Design review of a minibinder against phosphopantetheine adenylyltransferase

The binder covered a patch of phosphopantetheine adenylyltransferase from Pseudonocardiaceae made up of one face of a helix and the neighbouring strands and loops. Much of this surface was nonpolar, with charged side chains around it. The 68-residue binder met it mainly through its first two helices. All structures and outcomes here are a model's predictions, plausible but never checked by experiment.

Target sequence: MRAVFPGSFDPATQGHLNVVRRAAGMFDEVVVCVLTNPAKTGRLPLPERLALLGELTADLANVRVDSSAGRLLVDYCRAVGAGVVVRGVRGGGDLAHELPMAAANRDLSGIETLFLPADAGYGHISSTLVVAASQR

Starting binder sequence: FDKLYFESYFGNLDNALLKGKLSKERFIKVLRINFKGFGLKEFQEELASKDFSPKELVAFNKEFVDFV

This is the structural model for those sequences.
Amino acid sequence: MRAVFPGSFDPATQGHLNVVRRAAGMFDEVVVCVLTNPAKTGRLPLPERLALLGELTADLANVRVDSSAGRLLVDYCRAVGAGVVVRGVRGGGDLAHELPMAAANRDLSGIETLFLPADAGYGHISSTLVVAASQR
Amino acid sequence: FDKLYFESYFGNLDNALLKGKLSKERFIKVLRINFKGFGLKEFQEELASKDFSPKELVAFNKEFVDFV
Repeated sequence: MRAVFPGSFDPATQGHLNVVRRAAGMFDEVVVCVLTNPAKTGRLPLPERLALLGELTADLANVRVDSSAGRLLVDYCRAVGAGVVVRGVRGGGDLAHELPMAAANRDLSGIETLFLPADAGYGHISSTLVVAASQR
Repeated sequence: FDKLYFESYFGNLDNALLKGKLSKERFIKVLRINFKGFGLKEFQEELASKDFSPKELVAFNKEFVDFV
């Protein structure tokens, strides 16, 4: 089964890589997709976002990097033959923004969203003590 | 919260609606699901209150996205 991991990746982070690596262990292929809107440019140009994702995922044989604009996420997913969207979540605030989009995607297309919780070190960055301990 | 991803997701809905690739009925259903999921009662009531044109729906969607 093929999954799509969409996001802005502006820039991609080690937290994103953690999610991609775990998804790559669960699916036959993962497509990391930079979702863009012509009206919004973000902080990094699209080619730089794609290049960084390529570098971060170079050691994962079943991961490829792509981008999509001007169409529904679910239409992109169908075009690449993906039945699942993967998103990483770090806490309840993330889910509040993610659950309505997941419900709409399911209603539009039947495509389900799999949420992967962040590893503890990625999910608790707000703690000064946790940040200091990250040097371990 | 990936705000740029959120903005791109809904901006692509706008683009699809205006290009005739997404029906007004389906666009409204996406908005209704999201307004409900965010608990935005005033947005839900306004969406139900009149027959929006495609341009009005896009403007309303941008208002929602900016509010979140």

Each mutant was built on the baseline, the best design up to that point. Changes always refer to the binder.

The first mutant combined L4E and N34F. Leu4, in the first helix, lay against target Ser8 and Asp10, while Asn34, in the second, touched target Pro100 and hydrogen-bonded to the Met101 backbone. Relative to the start, the pair made the predicted interaction stronger, and it became the baseline. Glu4 formed a salt bridge with target Arg49, despite the like charge of nearby Asp10, and Phe34 rested on target Pro100, Met101 and Ala104. Either the charge pair or the added nonpolar contact could have been responsible.

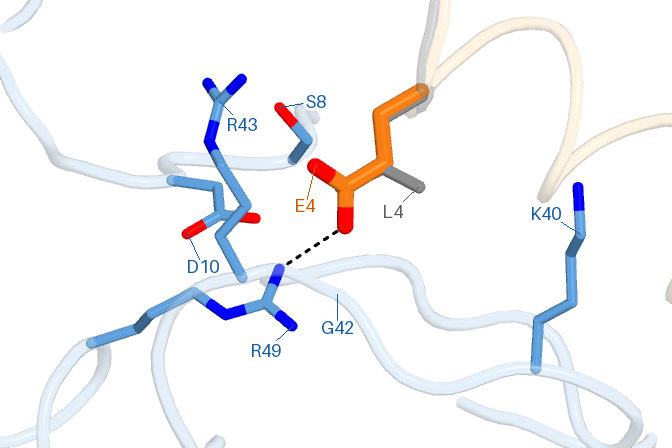
L4E near target Ser8, Asp10 and Arg49, with the old side chain gray, the new one orange and target residues blue. Each close-up shows one of several predicted models, with close polar atoms joined by dashes; the text counts only contacts that most of the models share.

F38M and E63K followed. Phe38, in the second helix, leaned on target His97 and Pro100, and Glu63, in the fourth, had no lasting contact. The model estimated that they boosted binding, and both joined the baseline. Met38 only grazed target Ala96 and Pro100, and Lys63 stayed clear of the target, so the contacts did not explain the gain.

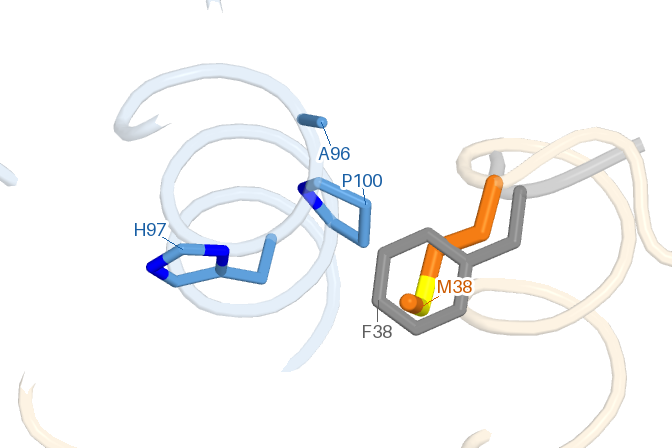
F38M beside target Ala96, His97 and Pro100.

F1V and F34Y altered the N-terminal Phe1, which touched target His97, and the ring on target Pro100, Met101 and Ala104. They were predicted to hurt binding badly and were dropped. Val1 still touched His97, and its backbone bonded to target Asp94. Tyr34 hydrogen-bonded to His97 but left Ala104, so the hydroxyl may have drawn the ring off its nonpolar seat, though F1V could share the blame.

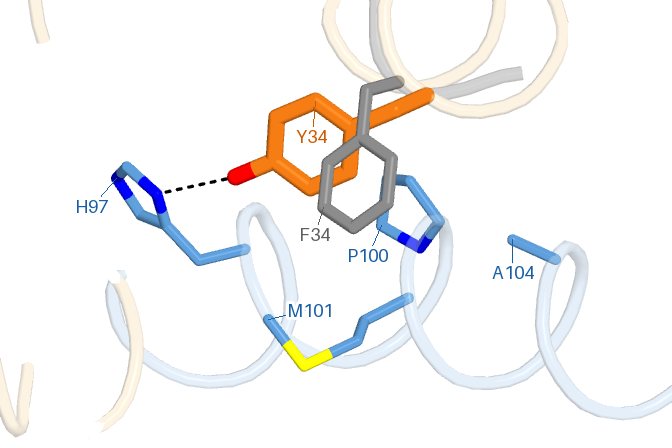
F34Y with target His97, Pro100, Met101 and Ala104.

F6Y and E7D were neighbours in the first helix, where Phe6 lay on target His97 and Met101 and Glu7 brushed target Asn37 and Lys40. The modelled interaction was preserved, and the baseline stood. Tyr6 kept both contacts and added a hydrogen bond to the His97 backbone, to no evident benefit. Asp7 remained peripheral.

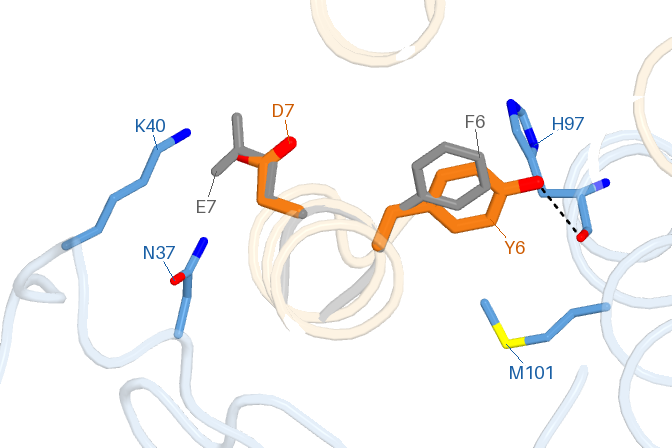
F6Y and E7D near target Asn37, Lys40, His97 and Met101.

F6L replaced the same ring, alongside L22Q at a loop residue that skimmed target Leu72 and Leu108. Relative to the baseline, they made the predicted interaction weaker and were discarded. Leu6 scarcely reached His97 and Met101. Gln22 settled against Leu72 while binder Ala16 lost contact with it, so a polar group there may have disturbed a nonpolar patch.

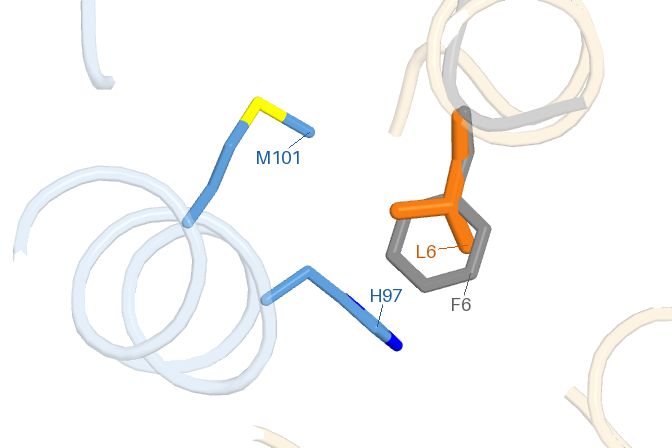
F6L beside target His97 and Met101.

Y9M came with K29R. Tyr9, in the first helix, sat among target Leu73, Met101 and Asn105 and hydrogen-bonded to the last. Lys29, in the second, formed a salt bridge with target Asp107. The model estimated sharply diminished binding, and neither was kept. Arg29 retained the bridge, whereas Met9 touched target Leu35, Leu73 and Met101 but lost Asn105. Nonpolar contact alone seemed insufficient at position 9.

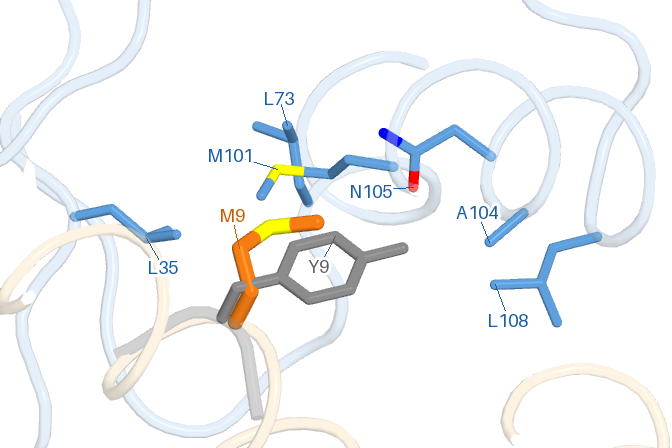
Y9M among target Leu35, Leu73, Met101 and Asn105.

E4L and Y5E changed the partner of target Arg49 and a first-helix ring nestled among target Pro6, Gly7, Leu35, Arg87 and Met101. In the model they hurt binding, and both were rejected. Leu4 gave up the salt bridge. Glu5 made one with Arg87, but lost most of the ring's packing and came close to target Glu98. A charge was probably a poor trade for an aromatic ring, although the reversal at position 4 may also have counted.

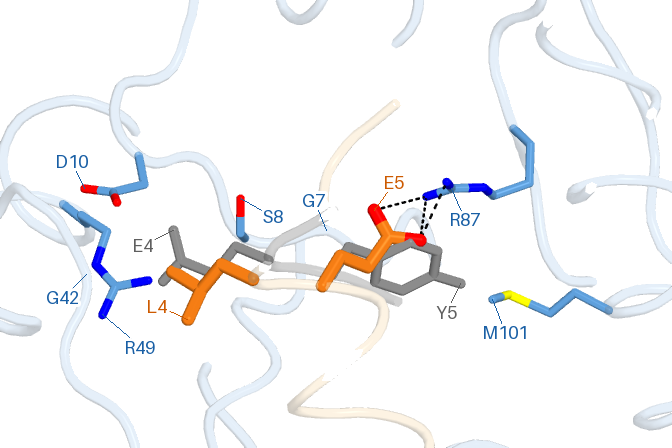
Y5E and E4L near target Gly7, Asp10, Arg49, Arg87 and Met101.

L13V and F34T shortened Leu13, on target Leu72, and Phe34, on target Pro100, Met101 and Ala104. The predicted interaction was weakened, so the baseline stayed. Val13 kept Leu72 and added target Arg71, but Thr34 reached only Pro100. Binder Asn12 also lost its backbone hydrogen bonds to target Thr36 and Gly70. Either loss could have mattered.

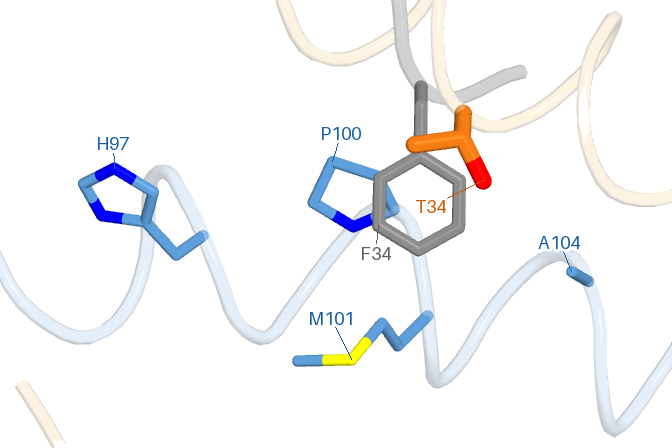
F34T with target His97, Pro100, Met101 and Ala104.

F6Q and E7I returned to the ring on target His97 and Met101 and the acid near target Asn37 and Lys40. They made the computed interaction neither stronger nor weaker and were not adopted. Gln6 hydrogen-bonded to His97, and Ile7 lay against Lys40. Position 6 evidently could do without a ring, so its removal alone was an unlikely explanation for the F6L and L22Q result.

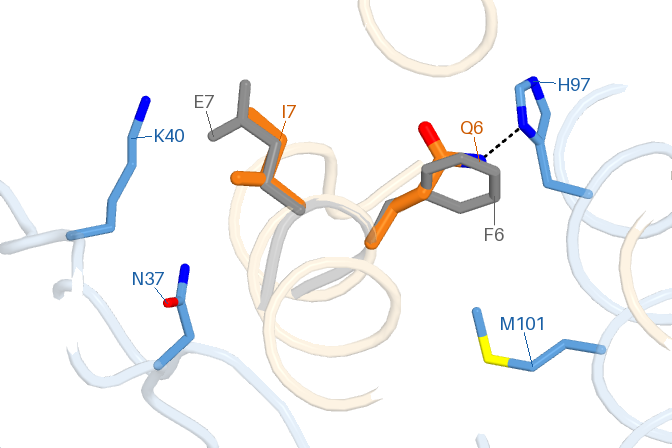
F6Q and E7I near target Asn37, Lys40, His97 and Met101.

K29R was then paired with I33F, also in the second helix. Lys29 bridged to target Asp107, and Ile33 covered target Pro100, Ala103, Ala104 and Asp107. The model estimated no change in binding, and the baseline remained. Arg29 again held the bridge, pointing to Y9M as the cause of the earlier drop. Phe33 lost Pro100 and binder Phe34 lost Ala104, so the extra bulk seemed only to rearrange the packing.

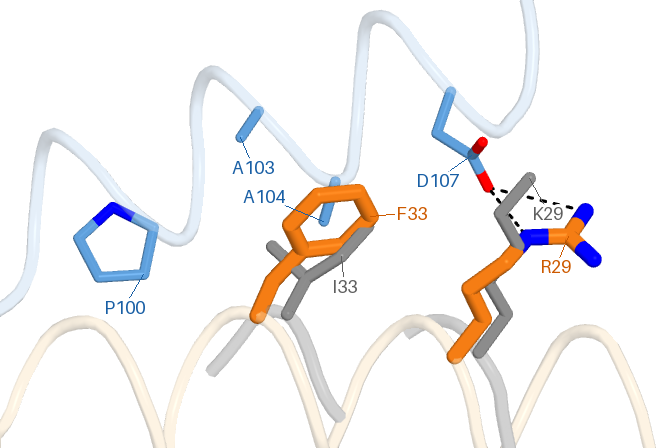
I33F and K29R against target Pro100, Ala103, Ala104 and Asp107.

A16D and F34A changed Ala16, a first-helix residue on target Leu72, and the ring over target Pro100, Met101 and Ala104. They were predicted to hurt binding severely and were dropped. Asp16 left Leu72 and approached the like charge of target Asp75, while Ala34 hardly reached Pro100. Repulsion and lost packing probably both contributed.

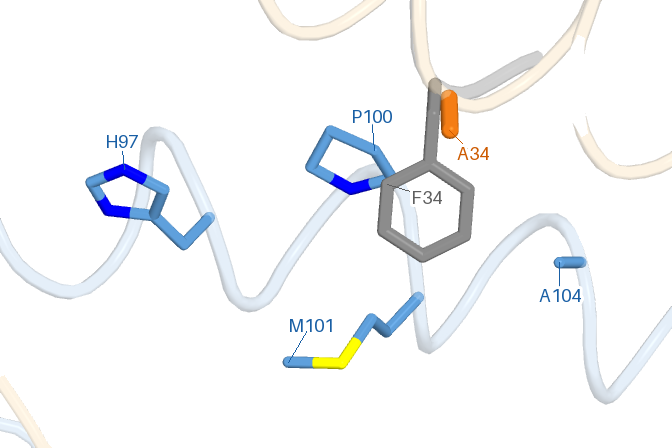
F34A with target His97, Pro100, Met101 and Ala104.

E4D and Y9W altered the salt bridge to target Arg49 and the ring bonded to target Asn105. In this mutant the predicted interaction was preserved, and neither change was carried forward. The shorter Asp4 lost Arg49 and stayed near target Asp10. Trp9 kept the Asn105 hydrogen bond and extended to target Leu35, Ala104 and Leu108. Both changes may have been harmless, or a gain may have offset a loss.

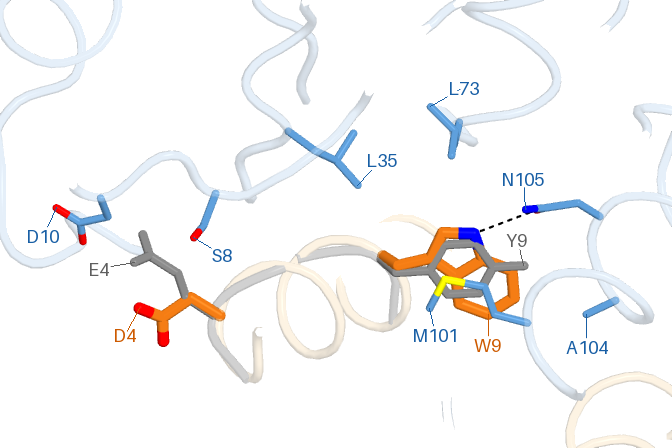
Y9W and E4D near target Asp10, Leu35, Leu73, Met101 and Asn105.

K3Y and Y5F involved Lys3, which had no settled contact, and the ring among target Pro6, Gly7, Leu35, Arg87 and Met101. They left predicted binding level with the baseline, which was retained. Tyr3 found no partner and Phe5 kept all of Tyr5's contacts, suggesting that the ring mattered there and the hydroxyl did not.

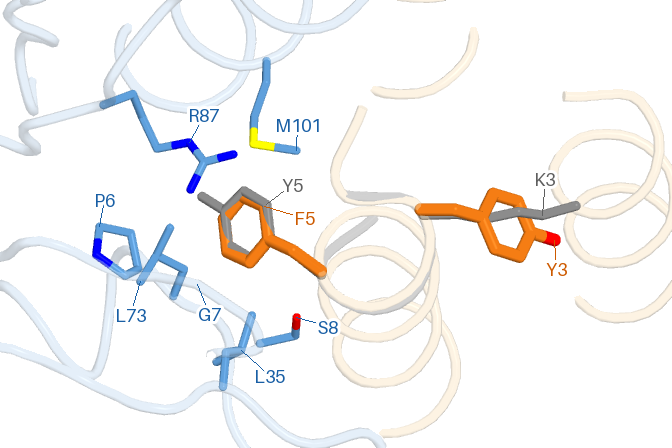
Y5F and K3Y, with target Pro6, Gly7, Leu35, Arg87 and Met101.

E4F and Y9H again changed the partners of target Arg49 and Asn105. The model estimated greatly diminished binding, and both were rejected. Phe4 traded the salt bridge for contacts with target Asn37, Lys40 and Gly42, and His9 touched only target Met101. The smaller ring apparently could not span the site from Leu73 to Asn105, though E4F may have added to the loss.

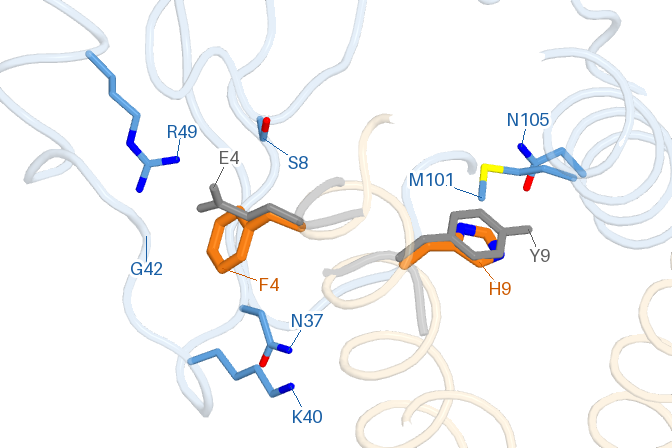
E4F and Y9H near target Asn37, Lys40, Arg49, Met101 and Asn105.

E4S came with R26Y. Glu4 bridged to target Arg49, and Arg26, in the second helix, hydrogen-bonded to the backbone of target Asp107 and Leu108. The pair hurt binding in the model and was set aside. Ser4 merely brushed target Ser8, and Tyr26 just reached Leu108. Polar links were thus lost on both helices, and their costs could not be separated.

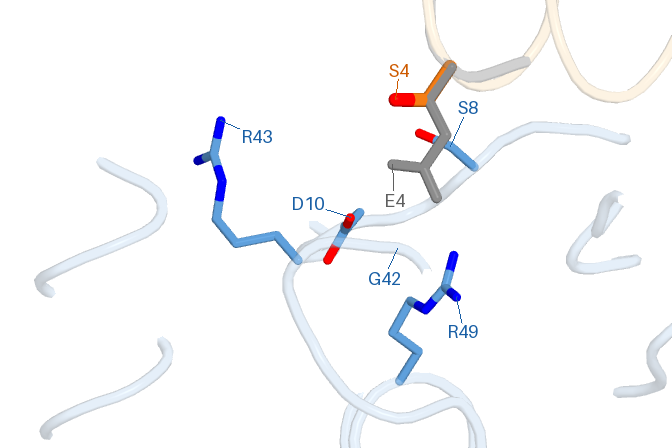
E4S near target Ser8, Asp10 and Arg49.

N12Y and F34W enlarged Asn12, which bonded from the first helix to the backbone of target Thr36 and Gly70, and Phe34, on target Pro100, Met101 and Ala104. The modelled interaction was greatly weakened, and the baseline stood. Tyr12 touched more of the target and bonded to the Thr36 and Ser68 backbone, but binder Ser8 and Asn15 lost backbone hydrogen bonds to the target. Trp34 swapped Ala104 for His97. Either side chain may have been too large.

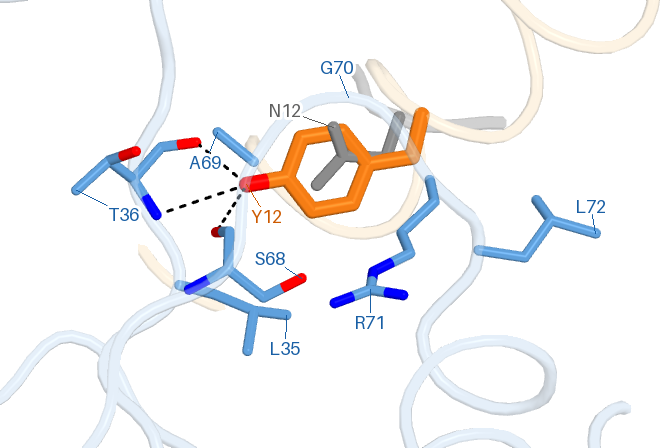
N12Y among target Leu35, Thr36, Ser68, Gly70 and Arg71.

G11Y and V30F changed Gly11, a first-helix residue skirting target Asn37 and Pro38, and Val30, a second-helix residue on target Ala104 and Leu108. They made the predicted interaction far weaker and were discarded. Both rings met those same target residues, but binder Asn12, Asn15 and Arg26 each lost hydrogen bonding to the target backbone. The added bulk probably pushed the helices out of position.

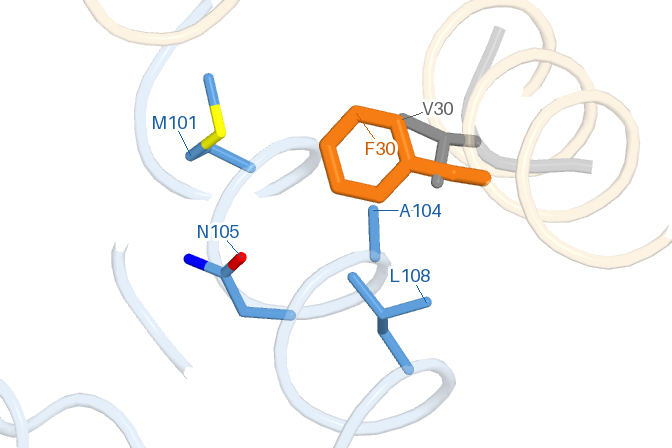
V30F beside target Met101, Ala104, Asn105 and Leu108.

Y9V and K29S shortened the partners of target Asn105 and Asp107. The model estimated a steep fall in binding, and neither was kept. Val9 reached only target Met101, which binder Tyr5 no longer touched, and Ser29 replaced the salt bridge with a hydrogen bond. As with methionine and histidine, losing the reach to Asn105 was a likely cause.

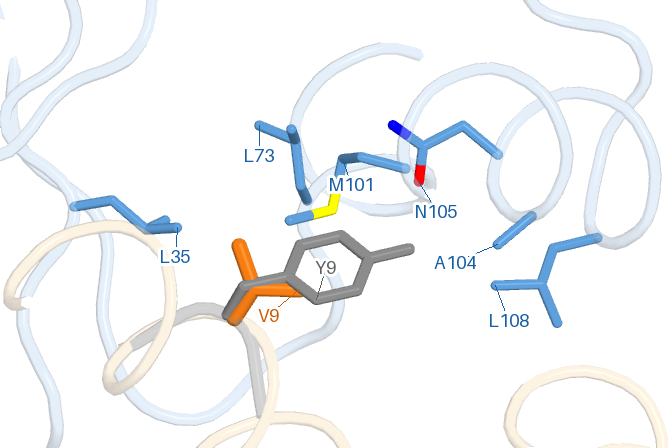
Y9V among target Leu35, Leu73, Met101 and Asn105.

L13V and R26T changed the leucine on target Leu72 and the arginine bonded to the backbone of target Asp107 and Leu108. They neither helped nor hurt predicted binding and were not adopted. Val13 kept Leu72, while Thr26 only grazed Leu108. Both positions looked tolerant, which shifted suspicion toward F34T and E4S in the earlier pairs.

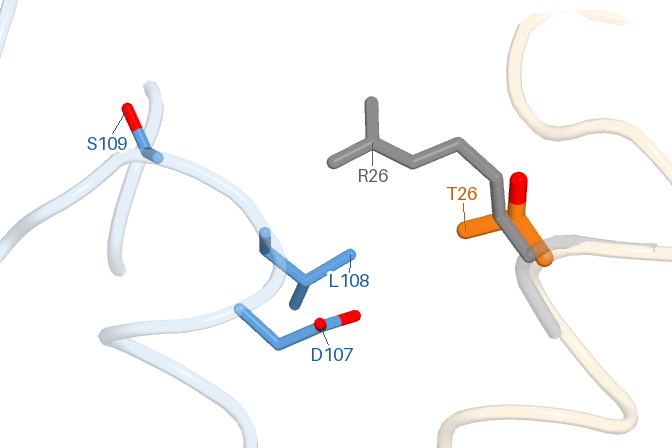
R26T near target Asp107, Leu108 and Ser109.

The best design overall carried L4E, N34F, F38M and E63K. It was predicted to bind far better than the start, and its interface was modelled with confidence.

Final binder sequence: FDKEYFESYFGNLDNALLKGKLSKERFIKVLRIFFKGMGLKEFQEELASKDFSPKELVAFNKKFVDFV

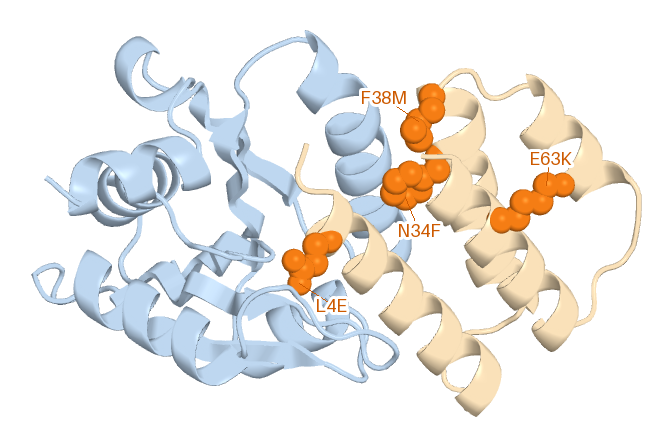
The final complex, with the target pale blue, the binder pale orange and side chains that differ from the start as orange spheres.

Because changes came in pairs, the lessons for single positions remained inferences. The predictions favored three aromatic anchors on the binder: tyrosine or phenylalanine at 5, near target Leu35 and Arg87; tyrosine or tryptophan at 9, long enough to hydrogen-bond to target Asn105; and phenylalanine at 34, over target Pro100, Met101 and Ala104. Every mutant that replaced Phe34 fared worse.

Around these, the predictions favored glutamate at 4 for target Arg49, though aspartate passed alongside Trp9, asparagine at 12 for the target's loop backbone, and lysine or arginine at 29 for target Asp107. Met38 and Lys63 were favored together for no visible reason, while positions 3, 6, 7, 13, 26 and 33 allowed some variation. The predictions argued against acids at 5 or 16, bulky rings at 11, 12 or 30, and smaller side chains at 9 or 34.